How does a nanobody grip a helical surface where greasy side chains lie beside acidic ones? It must cover the nonpolar patch closely without leaving nearby charges short of water or a partner. That is the problem posed by this site on a sequence from Erwinia fumarate hydratase. Every structure and outcome here comes from a prediction model, and no binding has been measured.

Target sequence: MNVPDKDSEYPSDICAVVGRAVAQLISTNEAINKHSVLLVLHEHSEQTNDEALKSVYLLAFRAILERFH

Starting nanobody: EVQLVESGGGLVQPGGSLRLSCAASGFSFGTFYVIGWVRRAPGKGEELVARILVLSGITSYADSVKGRFTISADISKNTAYLQMNSLRVEDTAVYYCAKLRRWRSDSVSGVDYWGQGTLVTVSS

Co-folded model of the target and the binder:
Amino acid sequence: MNVPDKDSEYPSDICAVVGRAVAQLISTNEAINKHSVLLVLHEHSEQTNDEALKSVYLLAFRAILERFH
Amino acid sequence: EVQLVESGGGLVQPGGSLRLSCAASGFSFGTFYVIGWVRRAPGKGEELVARILVLSGITSYADSVKGRFTISADISKNTAYLQMNSLRVEDTAVYYCAKLRRWRSDSVSGVDYWGQGTLVTVSS
Repeated sequence: MNVPDKDSEYPSDICAVVGRAVAQLISTNEAINKHSVLLVLHEHSEQTNDEALKSVYLLAFRAILERFH
Repeated sequence: EVQLVESGGGLVQPGGSLRLSCAASGFSFGTFYVIGWVRRAPGKGEELVARILVLSGITSYADSVKGRFTISADISKNTAYLQMNSLRVEDTAVYYCAKLRRWRSDSVSGVDYWGQGTLVTVSS
């Protein structure tokens, strides 16, 4: 599938946190959709005190919200 | 300093409507915070009646108010709202705006910040 090759659109940090959110949904046997991913991103962000990582979660959250295809 | 300031409470007859506002300062609705409305009625504990994950518009309601109350947020005004329709005498309470730590928190155990409260009286 044709994912853009530019790091600025899909930085590896953003892909990683979204991947972890999806992995959690799979492990708990929950539906995977826009809302469930957004809720898990929020929950994961609240589990860390690392401000750089929280910023990655916010960028991922906004990417899902704005670009949900 | 984080502040939540409620307004819009008052006296209303059963079946009536009222809209509460919660103006926030010290943090921005431009991120994914959870804002909720908690009420304290005489002789009852605290009840989380509605919550919203801002930016997303994802909401959840207590069964006691589902279908009658609607929570919303205006990001540009940094303000949350509670539209209360078909009000009943048992809805009489002090309503608090709250910033919740997590979406899946128990009713009030996960509140980071409380507003001062606004009184809603439903009486014939």

Residues are numbered sequentially along each chain, not by an antibody scheme.

Problem: What happens when F32I replaces an aromatic ring in the binder's CDR1 with a branched aliphatic side chain?

Solution: The design ranks higher, and F32I is kept. Isoleucine still rests against target H42, Y57, L58 and F61, though it gives up contact with S45 and a backbone hydrogen bond to H42. Binder L53 now reaches target L38 and binder K99 forms a salt bridge with target E46, while binder I58 leaves target L39. The smaller residue may let the loops settle differently.

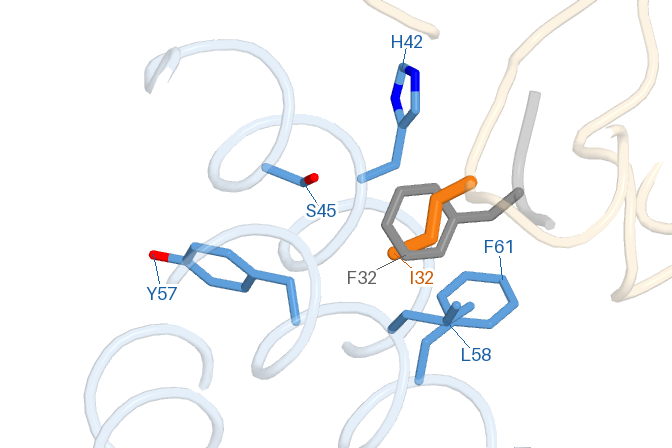
F32I, with the old side chain in gray, the new one in orange, and target H42, S45, Y57, L58 and F61 in blue. Throughout, dashed lines are the polar contacts of just the one model drawn; only those that persist from model to model count as bonds in the text.

Problem: Does removing a negative charge from CDR3 with D112N matter?

Solution: The ranking hardly moves, so D112 stays. Since F32I, this aspartate has sat near the like charge of target E46. Asparagine only grazes E46, and the result suggests that any repulsion costs little.

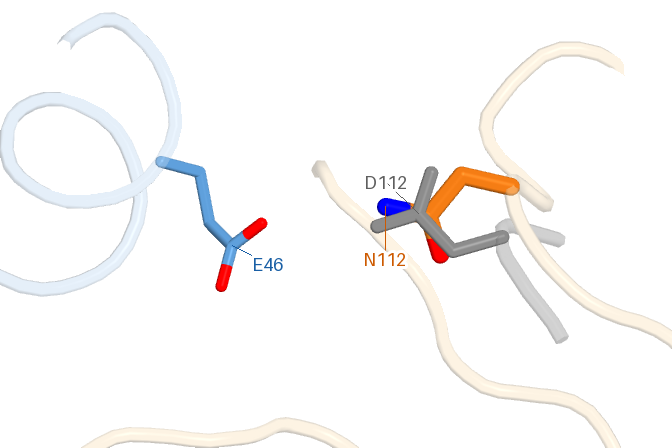
D112N beside target E46.

Problem: How does R104F, exchanging charge for a ring in CDR3, fare?

Solution: It comes out level and is not adopted. A salt bridge to target E30 gives way to packing against L39, V40 and E43, apparently an even trade.

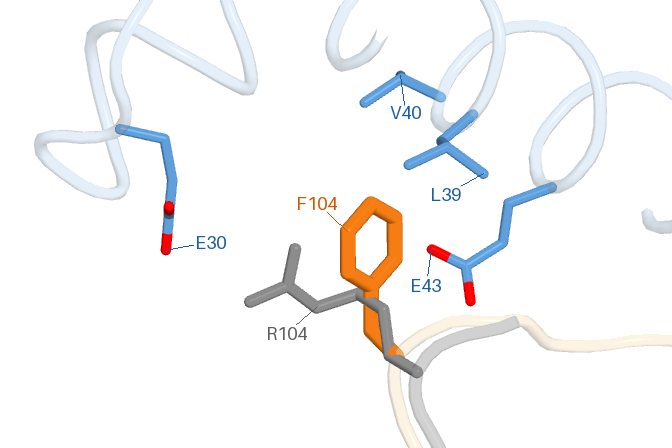
R104F with target E30, L39, V40 and E43.

Problem: What does I32L, a swap between isomers in CDR1, do?

Solution: Predicted affinity decreases, and I32 remains. Leucine loses target L58, although both it and binder R101 gain backbone hydrogen bonds to target H42. Since phenylalanine also trails isoleucine, branching close to the backbone may suit this spot.

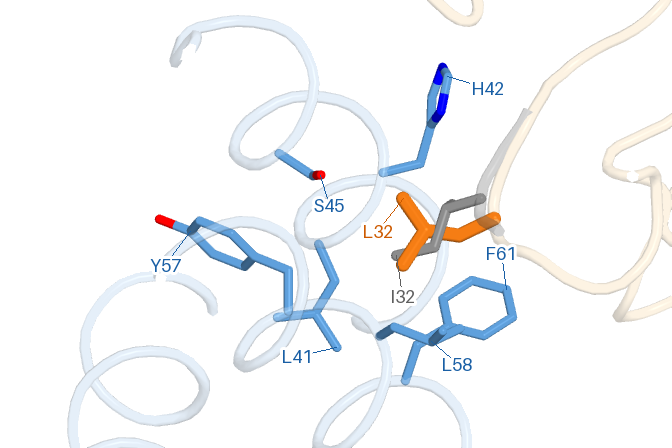
I32L among target H42, Y57, L58 and F61.

Problem: And the opposite swap in CDR3, L100I?

Solution: The modelled interface improves, making this the best design so far. Leucine scarcely reaches target H42, whereas I100 makes a backbone hydrogen bond to it, and binder R101 settles against target E46. Isoleucine plausibly acts by shaping the loop.

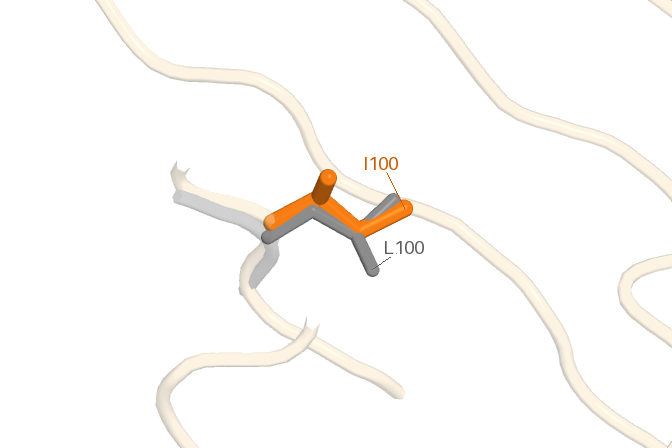
L100I, with no target residue near enough to draw.

Problem: What follows when Y33A strips a ring from CDR1?

Solution: This variant comes out ahead in the prediction and is carried forward. Tyrosine only brushes target H42 and E46, and alanine brushes H42 alone. These contacts do not explain the gain.

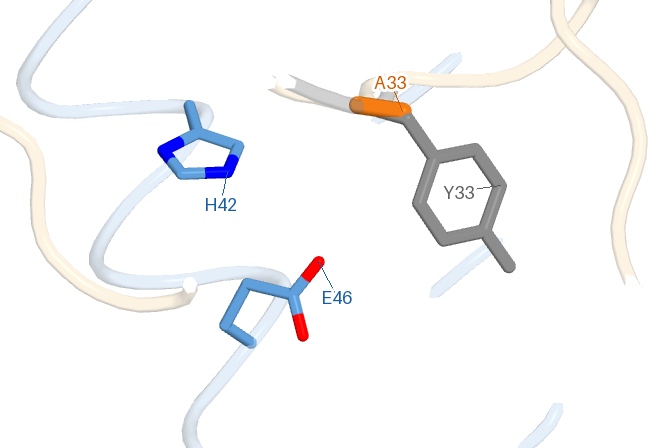
Y33A near target H42 and E46.

Problem: With I100 and A33 in the binder, what does R104F do?

Solution: Again the rank is about the same, and arginine stays. Here phenylalanine trades salt bridges with target E30 and E43 for nonpolar contact with L39 and V40.

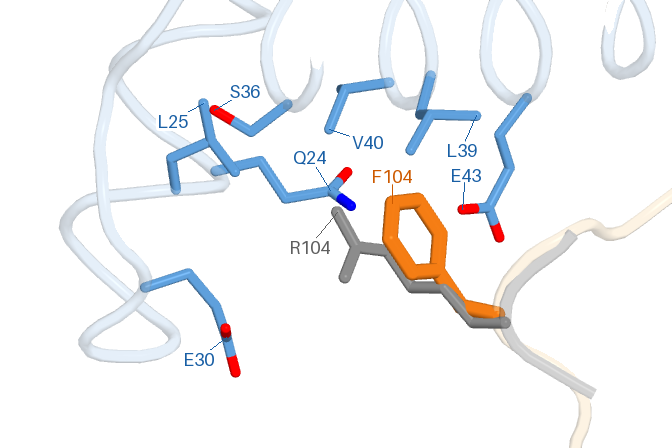
R104F amid target E30, L39, V40 and E43.

Problem: How does the binder respond to an acid in CDR1, A33E?

Solution: Predicted affinity is essentially unchanged, so A33 is retained. Light contact with target H42 is replaced by a negative charge near target E46, which glutamate may be flexible enough to tolerate.

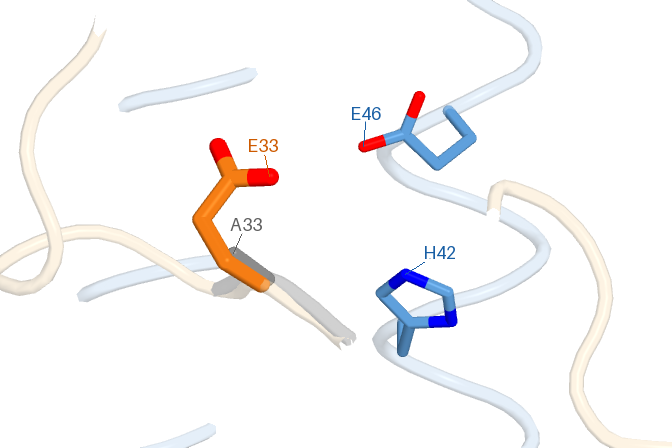
A33E near target H42 and E46.

Problem: What is the effect of S56A, which removes a hydroxyl from CDR2?

Solution: The nanobody is more likely to bind, by the model, and the substitution is kept. Serine merely skims target L38, F61 and L65, while alanine sits against F61. A methyl group probably suits these greasy surroundings better than a hydroxyl that needs a partner.

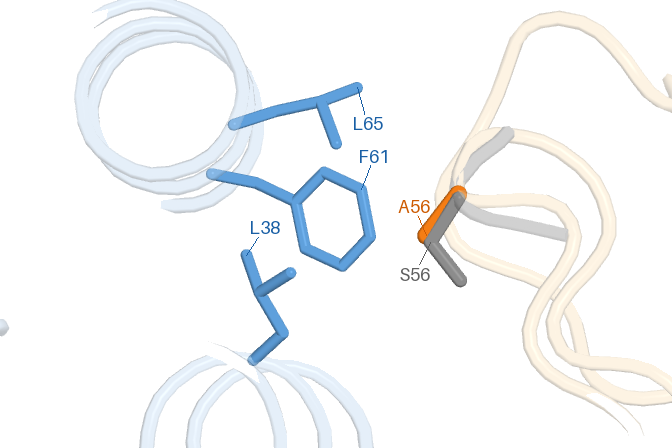
S56A with target L38, F61 and L65.

Problem: Where does W103L, a smaller hydrophobic residue in CDR3, rank?

Solution: It ranks lower than the best design so far, so W103 stays. Both side chains lie against target L39, leaving the loss unexplained by contacts alone; perhaps the broad indole covers it more fully.

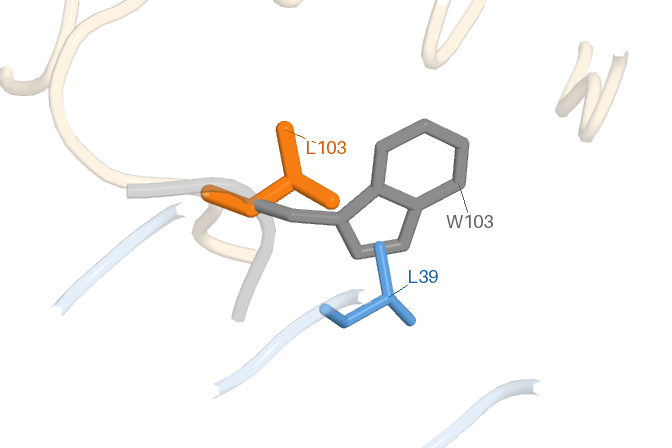
W103L beside target L39.

Problem: What if R101I makes a charged CDR3 position nonpolar?

Solution: The modelled interface holds steady, and R101 is retained. Either residue leans on target E46, so the positive charge seems dispensable. Binder D112 also ceases to lie near E46, without evident benefit.

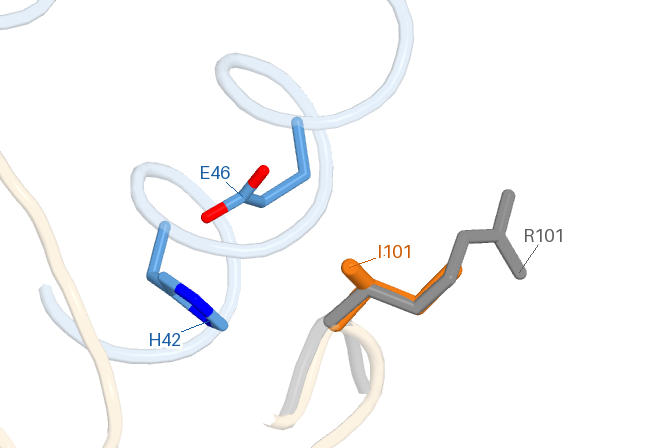
R101I with target H42 and E46.

Problem: What comes of placing a ring in CDR2 with A56F?

Solution: The design falls far behind in the prediction, and alanine stays. Phenylalanine meets target K34, H35, L38 and L65 but gives up the packing against F61. The ring is probably too large for alanine's niche, and touching more residues need not mean fitting better.

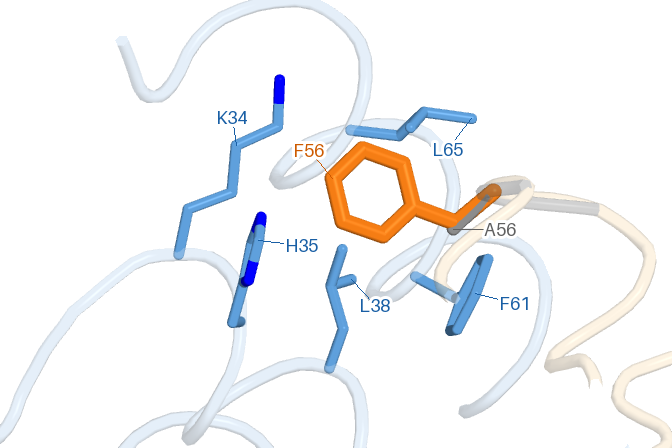
A56F among target K34, H35, L38, F61 and L65.

Problem: Now that the binder carries A56, how does R104F compare?

Solution: It ties once more and is set aside. The salt bridge to target E30 is exchanged for contact with L39 and V40. Binder L53 and I58 also pick up target L39 and L38, respectively, to no net advantage.

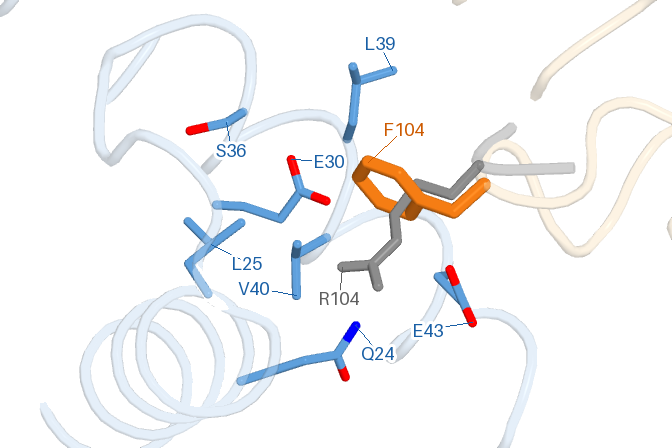
R104F with target E30, L39, V40, E43 and their neighbors.

Problem: Does the bulkier I100F in CDR3 change anything?

Solution: Predicted affinity stays much the same, and I100 remains. Both residues make the backbone hydrogen bond to target H42 that leucine lacks, suggesting that this bond matters more than side-chain size or branching.

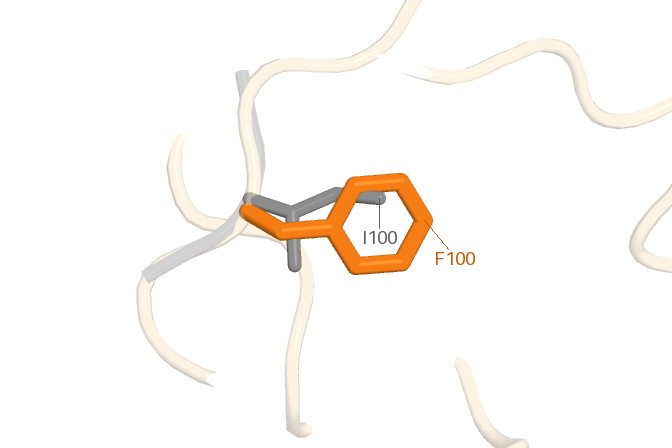
I100F, with no target residue close enough to show.

Problem: What happens when G30W puts the largest side chain in place of glycine in CDR1?

Solution: The two designs rank alike, so glycine is kept. G30 lies at the fringe of target L58 and R62, and W30 adds a backbone hydrogen bond to R62. The ring itself seems to find little to grip.

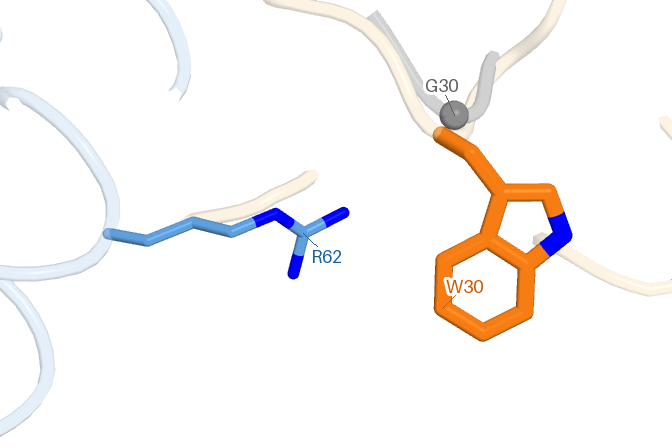
G30W beside target R62.

Problem: How does L55S, a small polar residue in CDR2, fare?

Solution: The modelled interface deteriorates, and L55 stays. Leucine presses against target F61, whereas serine hardly reaches F61 or L65. Binder A56 loses F61 too, and new contact between binder I58 and target L38 apparently cannot compensate.

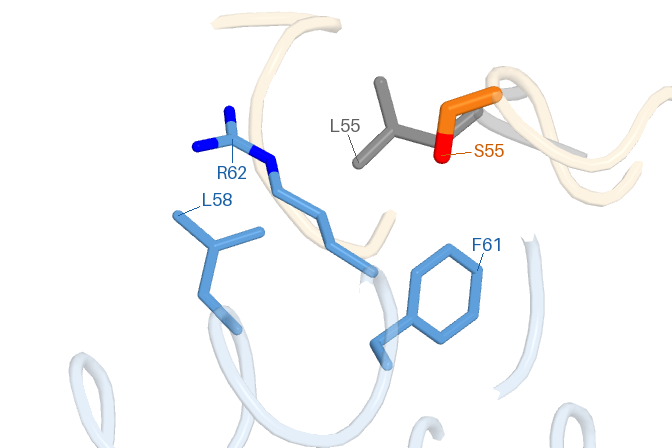
L55S with target L58, F61 and R62.

Problem: What does trimming one carbon from CDR2 with I58V do?

Solution: By the model, binding is about as likely as before, and I58 is retained. Valine preserves the contact with target H35, while binder L53 gains target L39. The extra carbon appears unimportant.

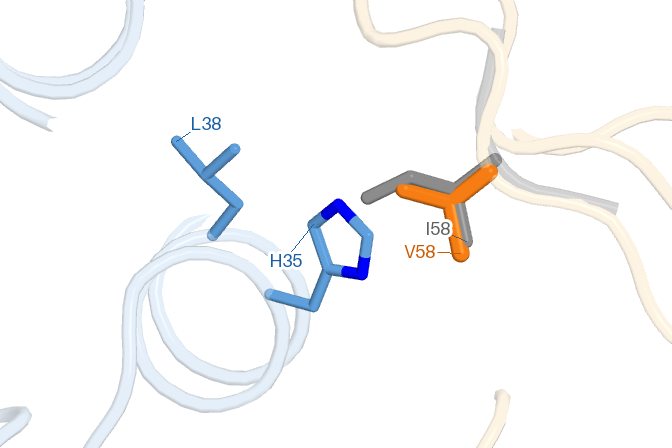
I58V near target H35 and L38.

The best design overall carries F32I, Y33A, S56A and L100I. It ranks far higher than the start, and its interface is predicted with confidence.

Final nanobody: EVQLVESGGGLVQPGGSLRLSCAASGFSFGTIAVIGWVRRAPGKGEELVARILVLAGITSYADSVKGRFTISADISKNTAYLQMNSLRVEDTAVYYCAKIRRWRSDSVSGVDYWGQGTLVTVSS

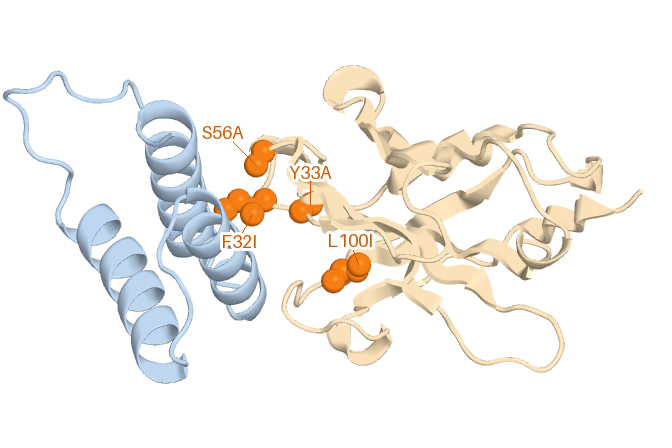
The final complex, with the target in pale blue, the binder in pale orange, and side chains that differ from the start as orange spheres.

For this target, the predictions favor closely fitted nonpolar side chains around its H42 and F61. Binder position 32 touches both and does best with isoleucine among the residues tried. Binder L53 also spans the pair and V34 adds contact with H42, though neither is varied. Target F61 is further covered by leucine at binder position 55 and a small alanine at 56, while isoleucine or valine serves at 58 against target H35. Binder position 33 does better with alanine than tyrosine, for unclear reasons.

In CDR3, the predictions favor tryptophan at 103 over target L39, and isoleucine or phenylalanine at 100, with a backbone hydrogen bond to target H42. Binder K99 and R104 pair with target E46 and E30, respectively; K99 is untested, and removing the charge at binder 101, 104 or 112 makes little difference. The binder choices to avoid are leucine at 32, 100 or 103, phenylalanine at 32, serine at 55 or 56, and above all a bulky ring at 56.